A nanobody against the ribosomal silencing factor RsfS

How does a binder hold on to a surface where greasy side chains lie next to charged ones? Covering the hydrophobic groups is favorable, but any charge or backbone group buried along with them needs a partner to replace its water. That is the problem posed by this site on RsfS, a ribosomal silencing factor from Planctomycetota. All the structures and binding effects here are inferred by computation, and none is observed in an experiment.

The target sequence is: MAERQQASRELACLAAQSCADLKGKDTLVLDMTPVTPIVDFFVITTATSGRQMRAIAEEVEQLMKKRGSRPRVGVEGRQSETWILQDYGDIVLHVFSREGRELYDLEHLWGDATVTDWQPIAKKLAETAQ

The starting nanobody is: QVQLQESGGGLVQAGGSLRLSCAASGGTISTYDMGWFRQAPGKEREFVAASSWSGGGTYYADSVRGRFTISRDNAKNTVYLEMNSLKPEDTAVYYCAASKYGPGLLILPRTVDFWGQGTQVTVSS

Numbering runs sequentially along each chain, without an antibody scheme. In the starting model, the binder's CDR3 loop lies across strands and a neighboring loop of the target, while CDR2 and framework residues reach a helix and further loops. Each mutant is compared with the parent sequence, meaning the best design so far.

We begin with arginine in place of Gly104 in CDR3, and predicted binding is greatly reduced. The glycine only grazes the target's Leu109 and Trp110, and with arginine there is no reliable model of the complex. Glycine may be providing room, or a backbone shape that other residues adopt poorly.

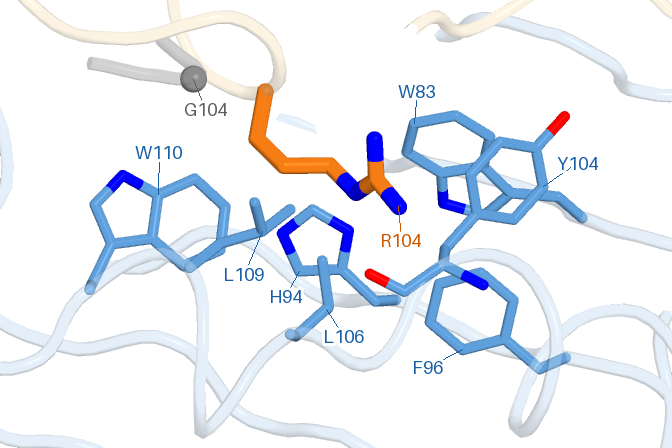
Arginine replaces binder Gly104 near target Leu109 and Trp110, with the old residue gray, the new one orange and the target's residues blue. Only one of the repeated predictions is pictured each time, with dashes for its possible hydrogen bonds; some don't hold up in repeat predictions, and the text doesn't count them.

With glutamine in place of Leu108, also in CDR3, predicted binding again falls sharply. The leucine rests on the target's Leu85, Asp87 and Val92, whereas the mutant finds no convincing position. A polar amide is probably a poor cover for this largely hydrophobic patch.

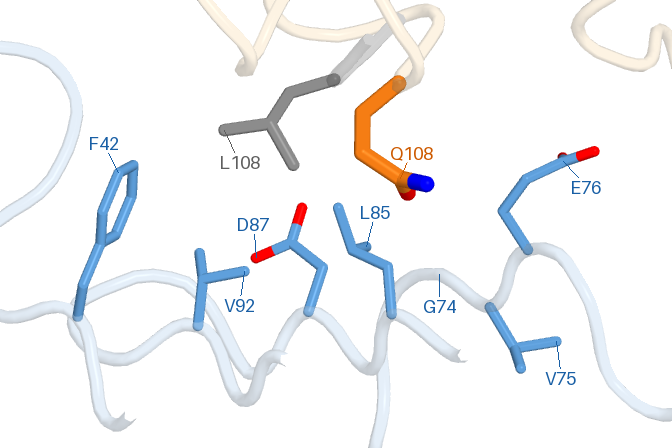
Glutamine replaces binder Leu108 near target Leu85, Asp87 and Val92.

Combining arginine in place of Gly104 with isoleucine in place of Leu108 greatly reduces predicted binding. No dependable complex emerges. The arginine does this much on its own, so we learn little about the isoleucine.

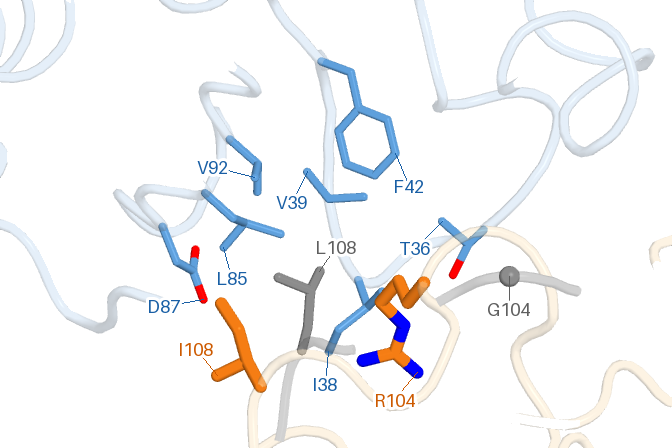
Isoleucine at binder position 108 and arginine at 104, laid onto the earlier design's pose, with target Phe42, Leu85 and Val92.

Next come alanine in place of Gly56 in CDR2 and tyrosine in place of Arg110 in CDR3, and predicted binding is much reduced. The glycine only brushes the target's Leu109. The arginine, however, forms a salt bridge with target Asp87 and hydrogen bonds to the backbone of Ile38 and Gly89. Tyrosine cannot supply that charge, a plausible reason for the uncertain placement of this mutant, though the two mutations are not separated.

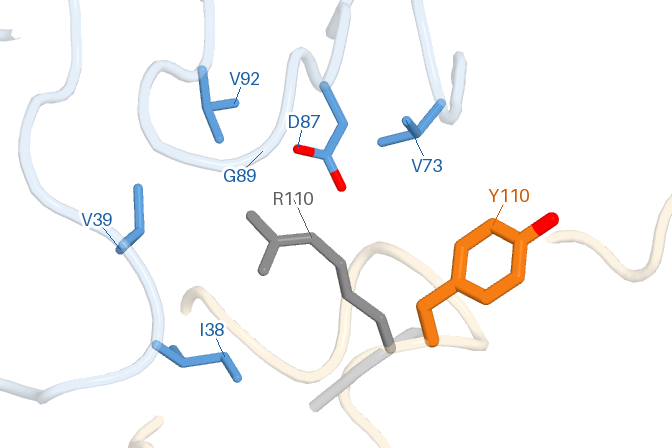
Tyrosine replaces binder Arg110, laid onto the earlier design's pose, near target Ile38, Asp87 and Gly89.

Arginine in place of Pro103, together with tyrosine in place of Leu105, plainly reduces predicted binding. In the parent's CDR3, the proline's backbone hydrogen bonds to target Trp110, and the leucine lies against target Thr36 and Phe42. The mutant cannot be positioned with confidence. Losing proline's rigidity or crowding the leucine's space could each be responsible.

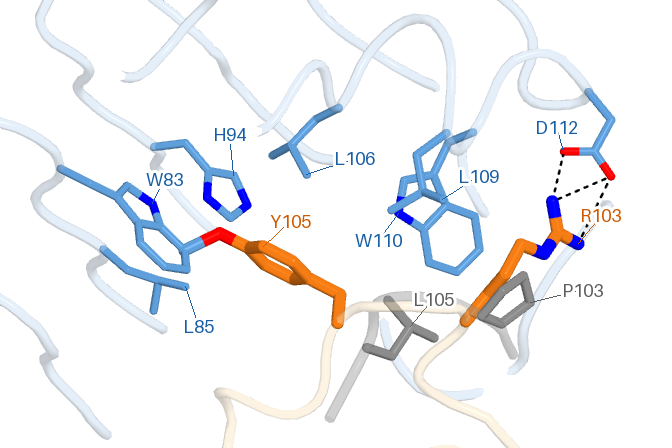
Arginine at binder position 103 and tyrosine at 105, with target Trp83, Leu109 and Trp110.

Now take isoleucine in place of Leu108 alone: predicted binding is improved. The side chain keeps the target's Leu85 and Val92 but exchanges Asp87 for Phe42. Branching closer to the backbone seems to give a similar volume of hydrocarbon a more fully hydrophobic setting. Elsewhere, binder Glu44 gains a salt bridge to target Arg78, binder Asp62 a hydrogen bond to the backbone of target Thr82, and binder Pro109 a contact with target Glu76. This mutant becomes the parent sequence.

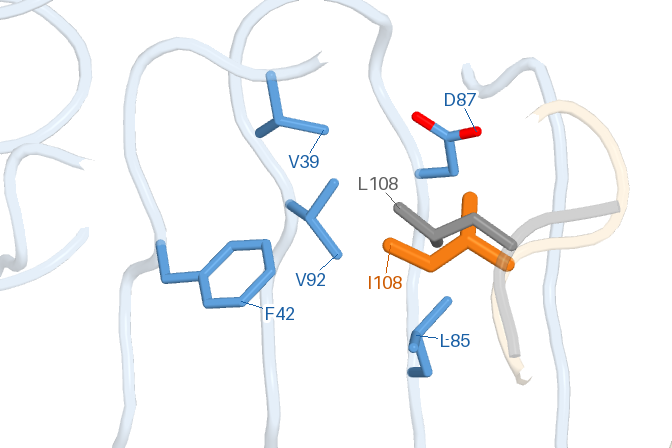
Isoleucine replaces binder Leu108 near target Phe42, Leu85 and Val92.

Glycines in place of both Tyr59 and Tyr101 bring a large reduction in predicted binding. Tyr59, in CDR2, lies against the target's Trp83, Tyr104 and Leu106. Tyr101, in CDR3, covers target Pro37 and Ile38 while its backbone hydrogen bonds to Thr36. Without the rings no reliable complex forms in the model, perhaps from lost surface, a looser backbone or both.

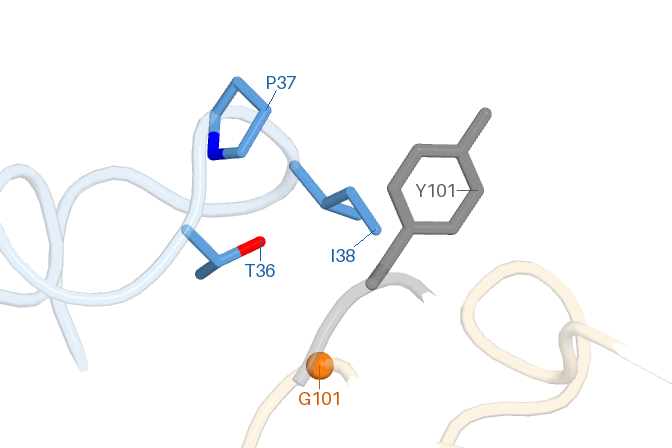
Glycine replaces binder Tyr101 near target Thr36, Pro37 and Ile38.

With serine in place of Gly104, predicted binding is greatly reduced. The serine does settle against target Trp110, but binder Tyr59 loses target Trp83, and binder Asp62 and Tyr101 lose hydrogen bonds to target Thr82 and Thr36. Even a small side chain here appears to shift the wider interface.

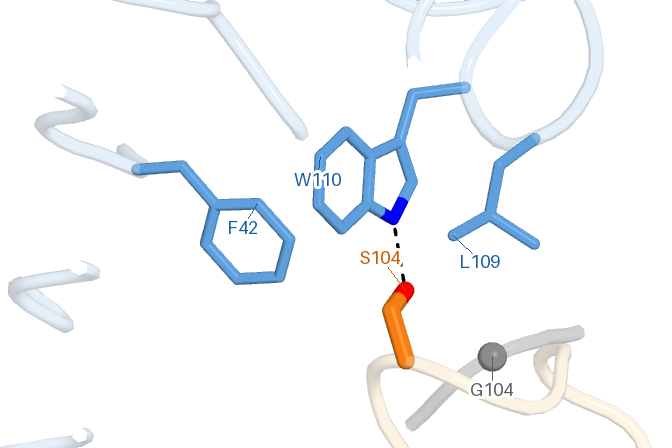
Serine replaces binder Gly104 near target Phe42, Leu109 and Trp110.

Alanine in place of Ser52 in CDR2, paired with alanine in place of Pro109 in CDR3, improves predicted binding. The mutated residues' own contacts do not explain this. Position 52 skims target Leu109 both before and after, and position 109 gives up its contact with target Glu76. Binder Leu105 does gain target Trp110, so the loop may settle differently. Neither mutation can take sole credit, and both join Ile108 in the parent sequence.

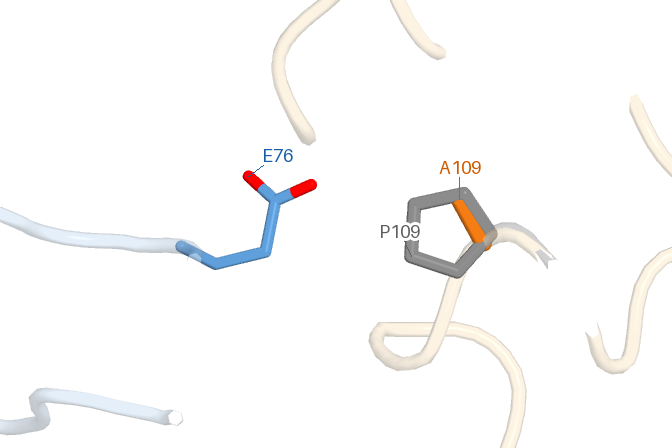
Alanine replaces binder Pro109 near target Glu76.

Predicted binding is greatly reduced by tryptophan in place of Tyr101 with arginine in place of Gly104. The arginine, unlike glycine, makes a salt bridge to target Asp112. The tryptophan keeps the backbone hydrogen bond to target Thr36 but leaves Pro37 and Ile38. Meanwhile, binder Glu44 loses its salt bridge, Asp62 loses a hydrogen bond and Leu105 leaves target Thr36. An attractive new charge pair can come with a poorer fit overall.

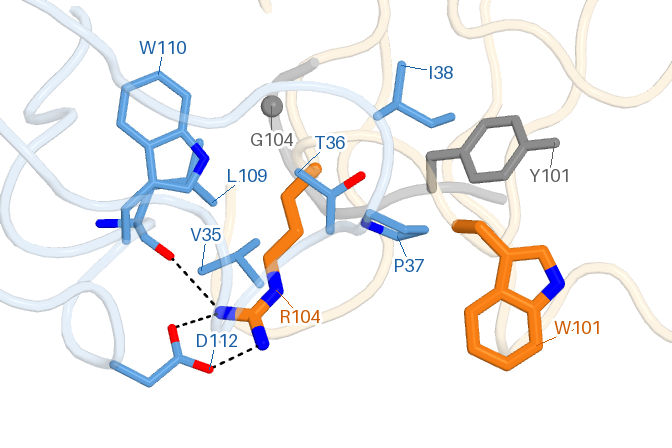
Tryptophan at binder position 101 and arginine at 104, with target Thr36, Pro37, Trp110 and Asp112.

Phenylalanine in place of Tyr59 and leucine in place of Tyr101 give a clear reduction in predicted binding. The phenylalanine retains the tyrosine's partners and adds target Leu109. The leucine keeps target Ile38 but loses Pro37 and the hydrogen bond to Thr36, and binder Asp62 no longer nestles against target Thr82. The contacts point toward position 101, though neither mutation is tested alone.

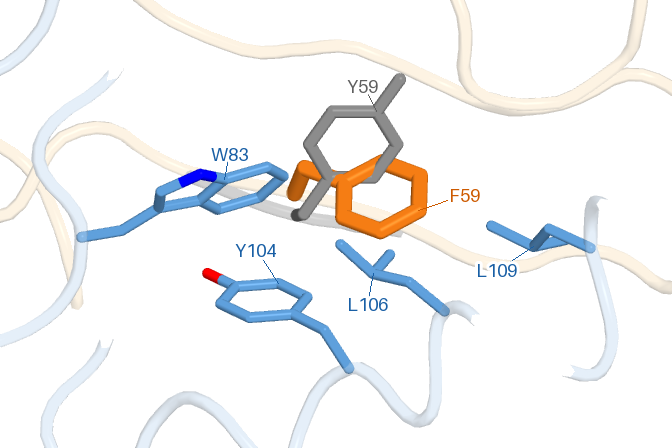
Phenylalanine replaces binder Tyr59 near target Trp83, Tyr104, Leu106 and Leu109.

For threonine in place of Gly56 with glycine in place of Arg110, predicted binding drops steeply. No credible complex is found. Glycine has no side chain to pair with target Asp87 or to reach the backbone of Ile38 and Gly89. The arginine again looks important, but once more position 56, at the edge of target Leu109, changes with it.

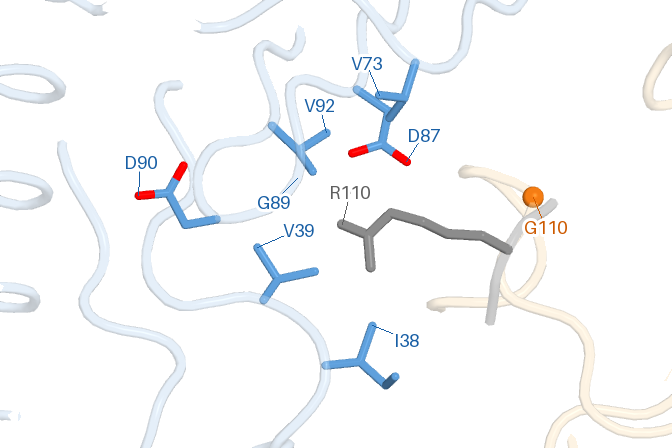
Glycine replaces binder Arg110, laid onto the earlier design's pose, near target Ile38, Asp87 and Gly89.

Tryptophan in place of Ile108 plainly reduces predicted binding. The ring keeps the target's Phe42, Leu85 and Val92, extends to Glu76 and hydrogen bonds to Asp87, while binder Ile107 loses target Glu76. Alongside glutamine, leucine and isoleucine, this suggests that a compact hydrocarbon suits the patch better than a polar or bulky group, even one that touches more of the target.

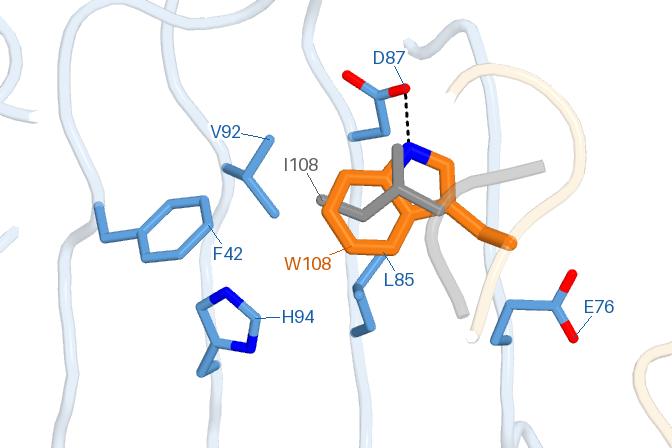
Tryptophan replaces binder Ile108 near target Phe42, Glu76, Leu85, Asp87 and Val92.

With leucines in place of Gly104 and Thr111, both in CDR3, the reduction in predicted binding is large. Where the parent makes only glancing contact, Leu104 meets target Trp110, and Leu111 meets target Ile38 and Val39. Binder Tyr101 also comes to rest on target Thr36. But the framework loses the Glu44 salt bridge and the backbone hydrogen bonds from Phe47 and Tyr60 to target Glu76 and Tyr104. The added bulk may lever the framework away.

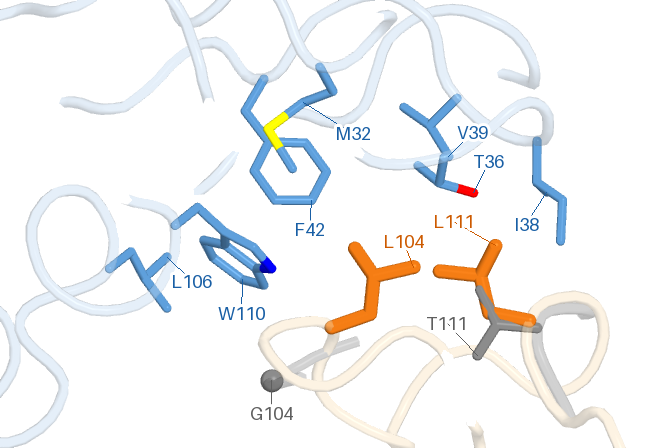
Leucines at binder positions 104 and 111, with target Ile38, Val39 and Trp110.

Phenylalanine in place of Ser54 in CDR2, along with glutamine in place of Leu105, leaves predicted binding greatly reduced. The serine has no lasting contact with the target, while the leucine sits among target Thr36, Phe42 and Trp110. The mutant's position is uncertain. An amide between those aromatic rings is a likely cost, although the phenylalanine may contribute.

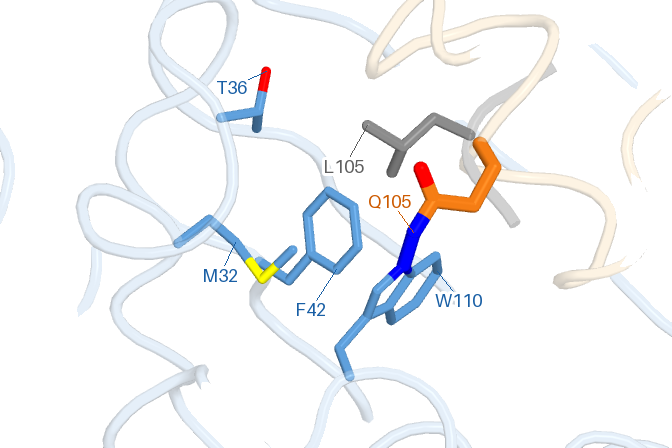
Glutamine replaces binder Leu105 near target Met32, Thr36, Phe42 and Trp110.

Tryptophan in place of Tyr101, by itself, leaves predicted binding essentially unchanged, and the parent sequence stays. Like tyrosine, it covers target Pro37 and Ile38 and keeps the backbone hydrogen bond to Thr36, although binder Leu105 slips off target Trp110. Either ring appears acceptable, which points to Arg104 as the main liability in their earlier pairing.

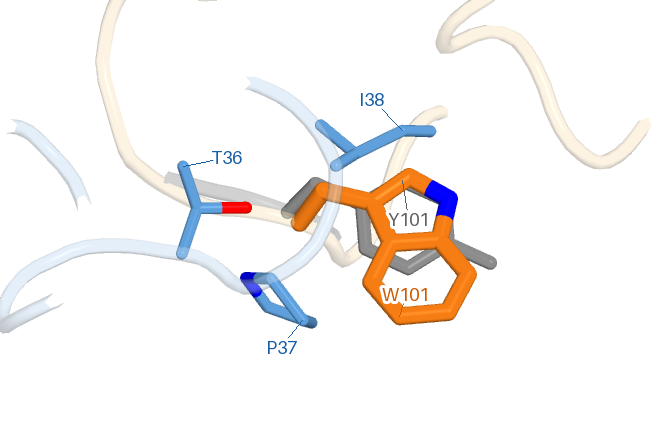
Tryptophan replaces binder Tyr101 near target Thr36, Pro37 and Ile38.

The best design overall has alanine in place of Ser52, isoleucine in place of Leu108 and alanine in place of Pro109. Its predicted binding is greatly improved over the start, with moderate confidence in the modelled interface.

Its sequence is: QVQLQESGGGLVQAGGSLRLSCAASGGTISTYDMGWFRQAPGKEREFVAASAWSGGGTYYADSVRGRFTISRDNAKNTVYLEMNSLKPEDTAVYYCAASKYGPGLLIIARTVDFWGQGTQVTVSS

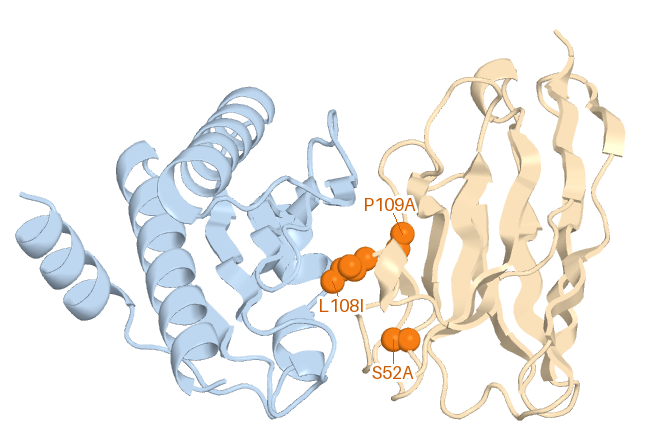
The final complex, with the target pale blue, the binder pale orange and the side chains that differ from the start as orange spheres.

So what does this target want? The predictions favor a hydrophobic center in CDR3: isoleucine at 108 against the target's Phe42, Leu85 and Val92, flanked by Leu105 and the untested Ile107. They favor glycine at 104, and tyrosine or tryptophan at 101 over target Pro37 and Ile38. With less certainty, because the mutations come in pairs, they favor arginine at 110 facing target Asp87, proline at 103, an aromatic ring at 59, and alanines at 52 and 109. The framework's Glu44, Phe47, Tyr60 and Asp62 supply polar contacts that look worth preserving. The things to avoid, on these predictions, are a side chain at 104, a polar or oversized residue at 108 and probably 105, and any local gain in contact that costs the surrounding hydrogen bonds and salt bridges.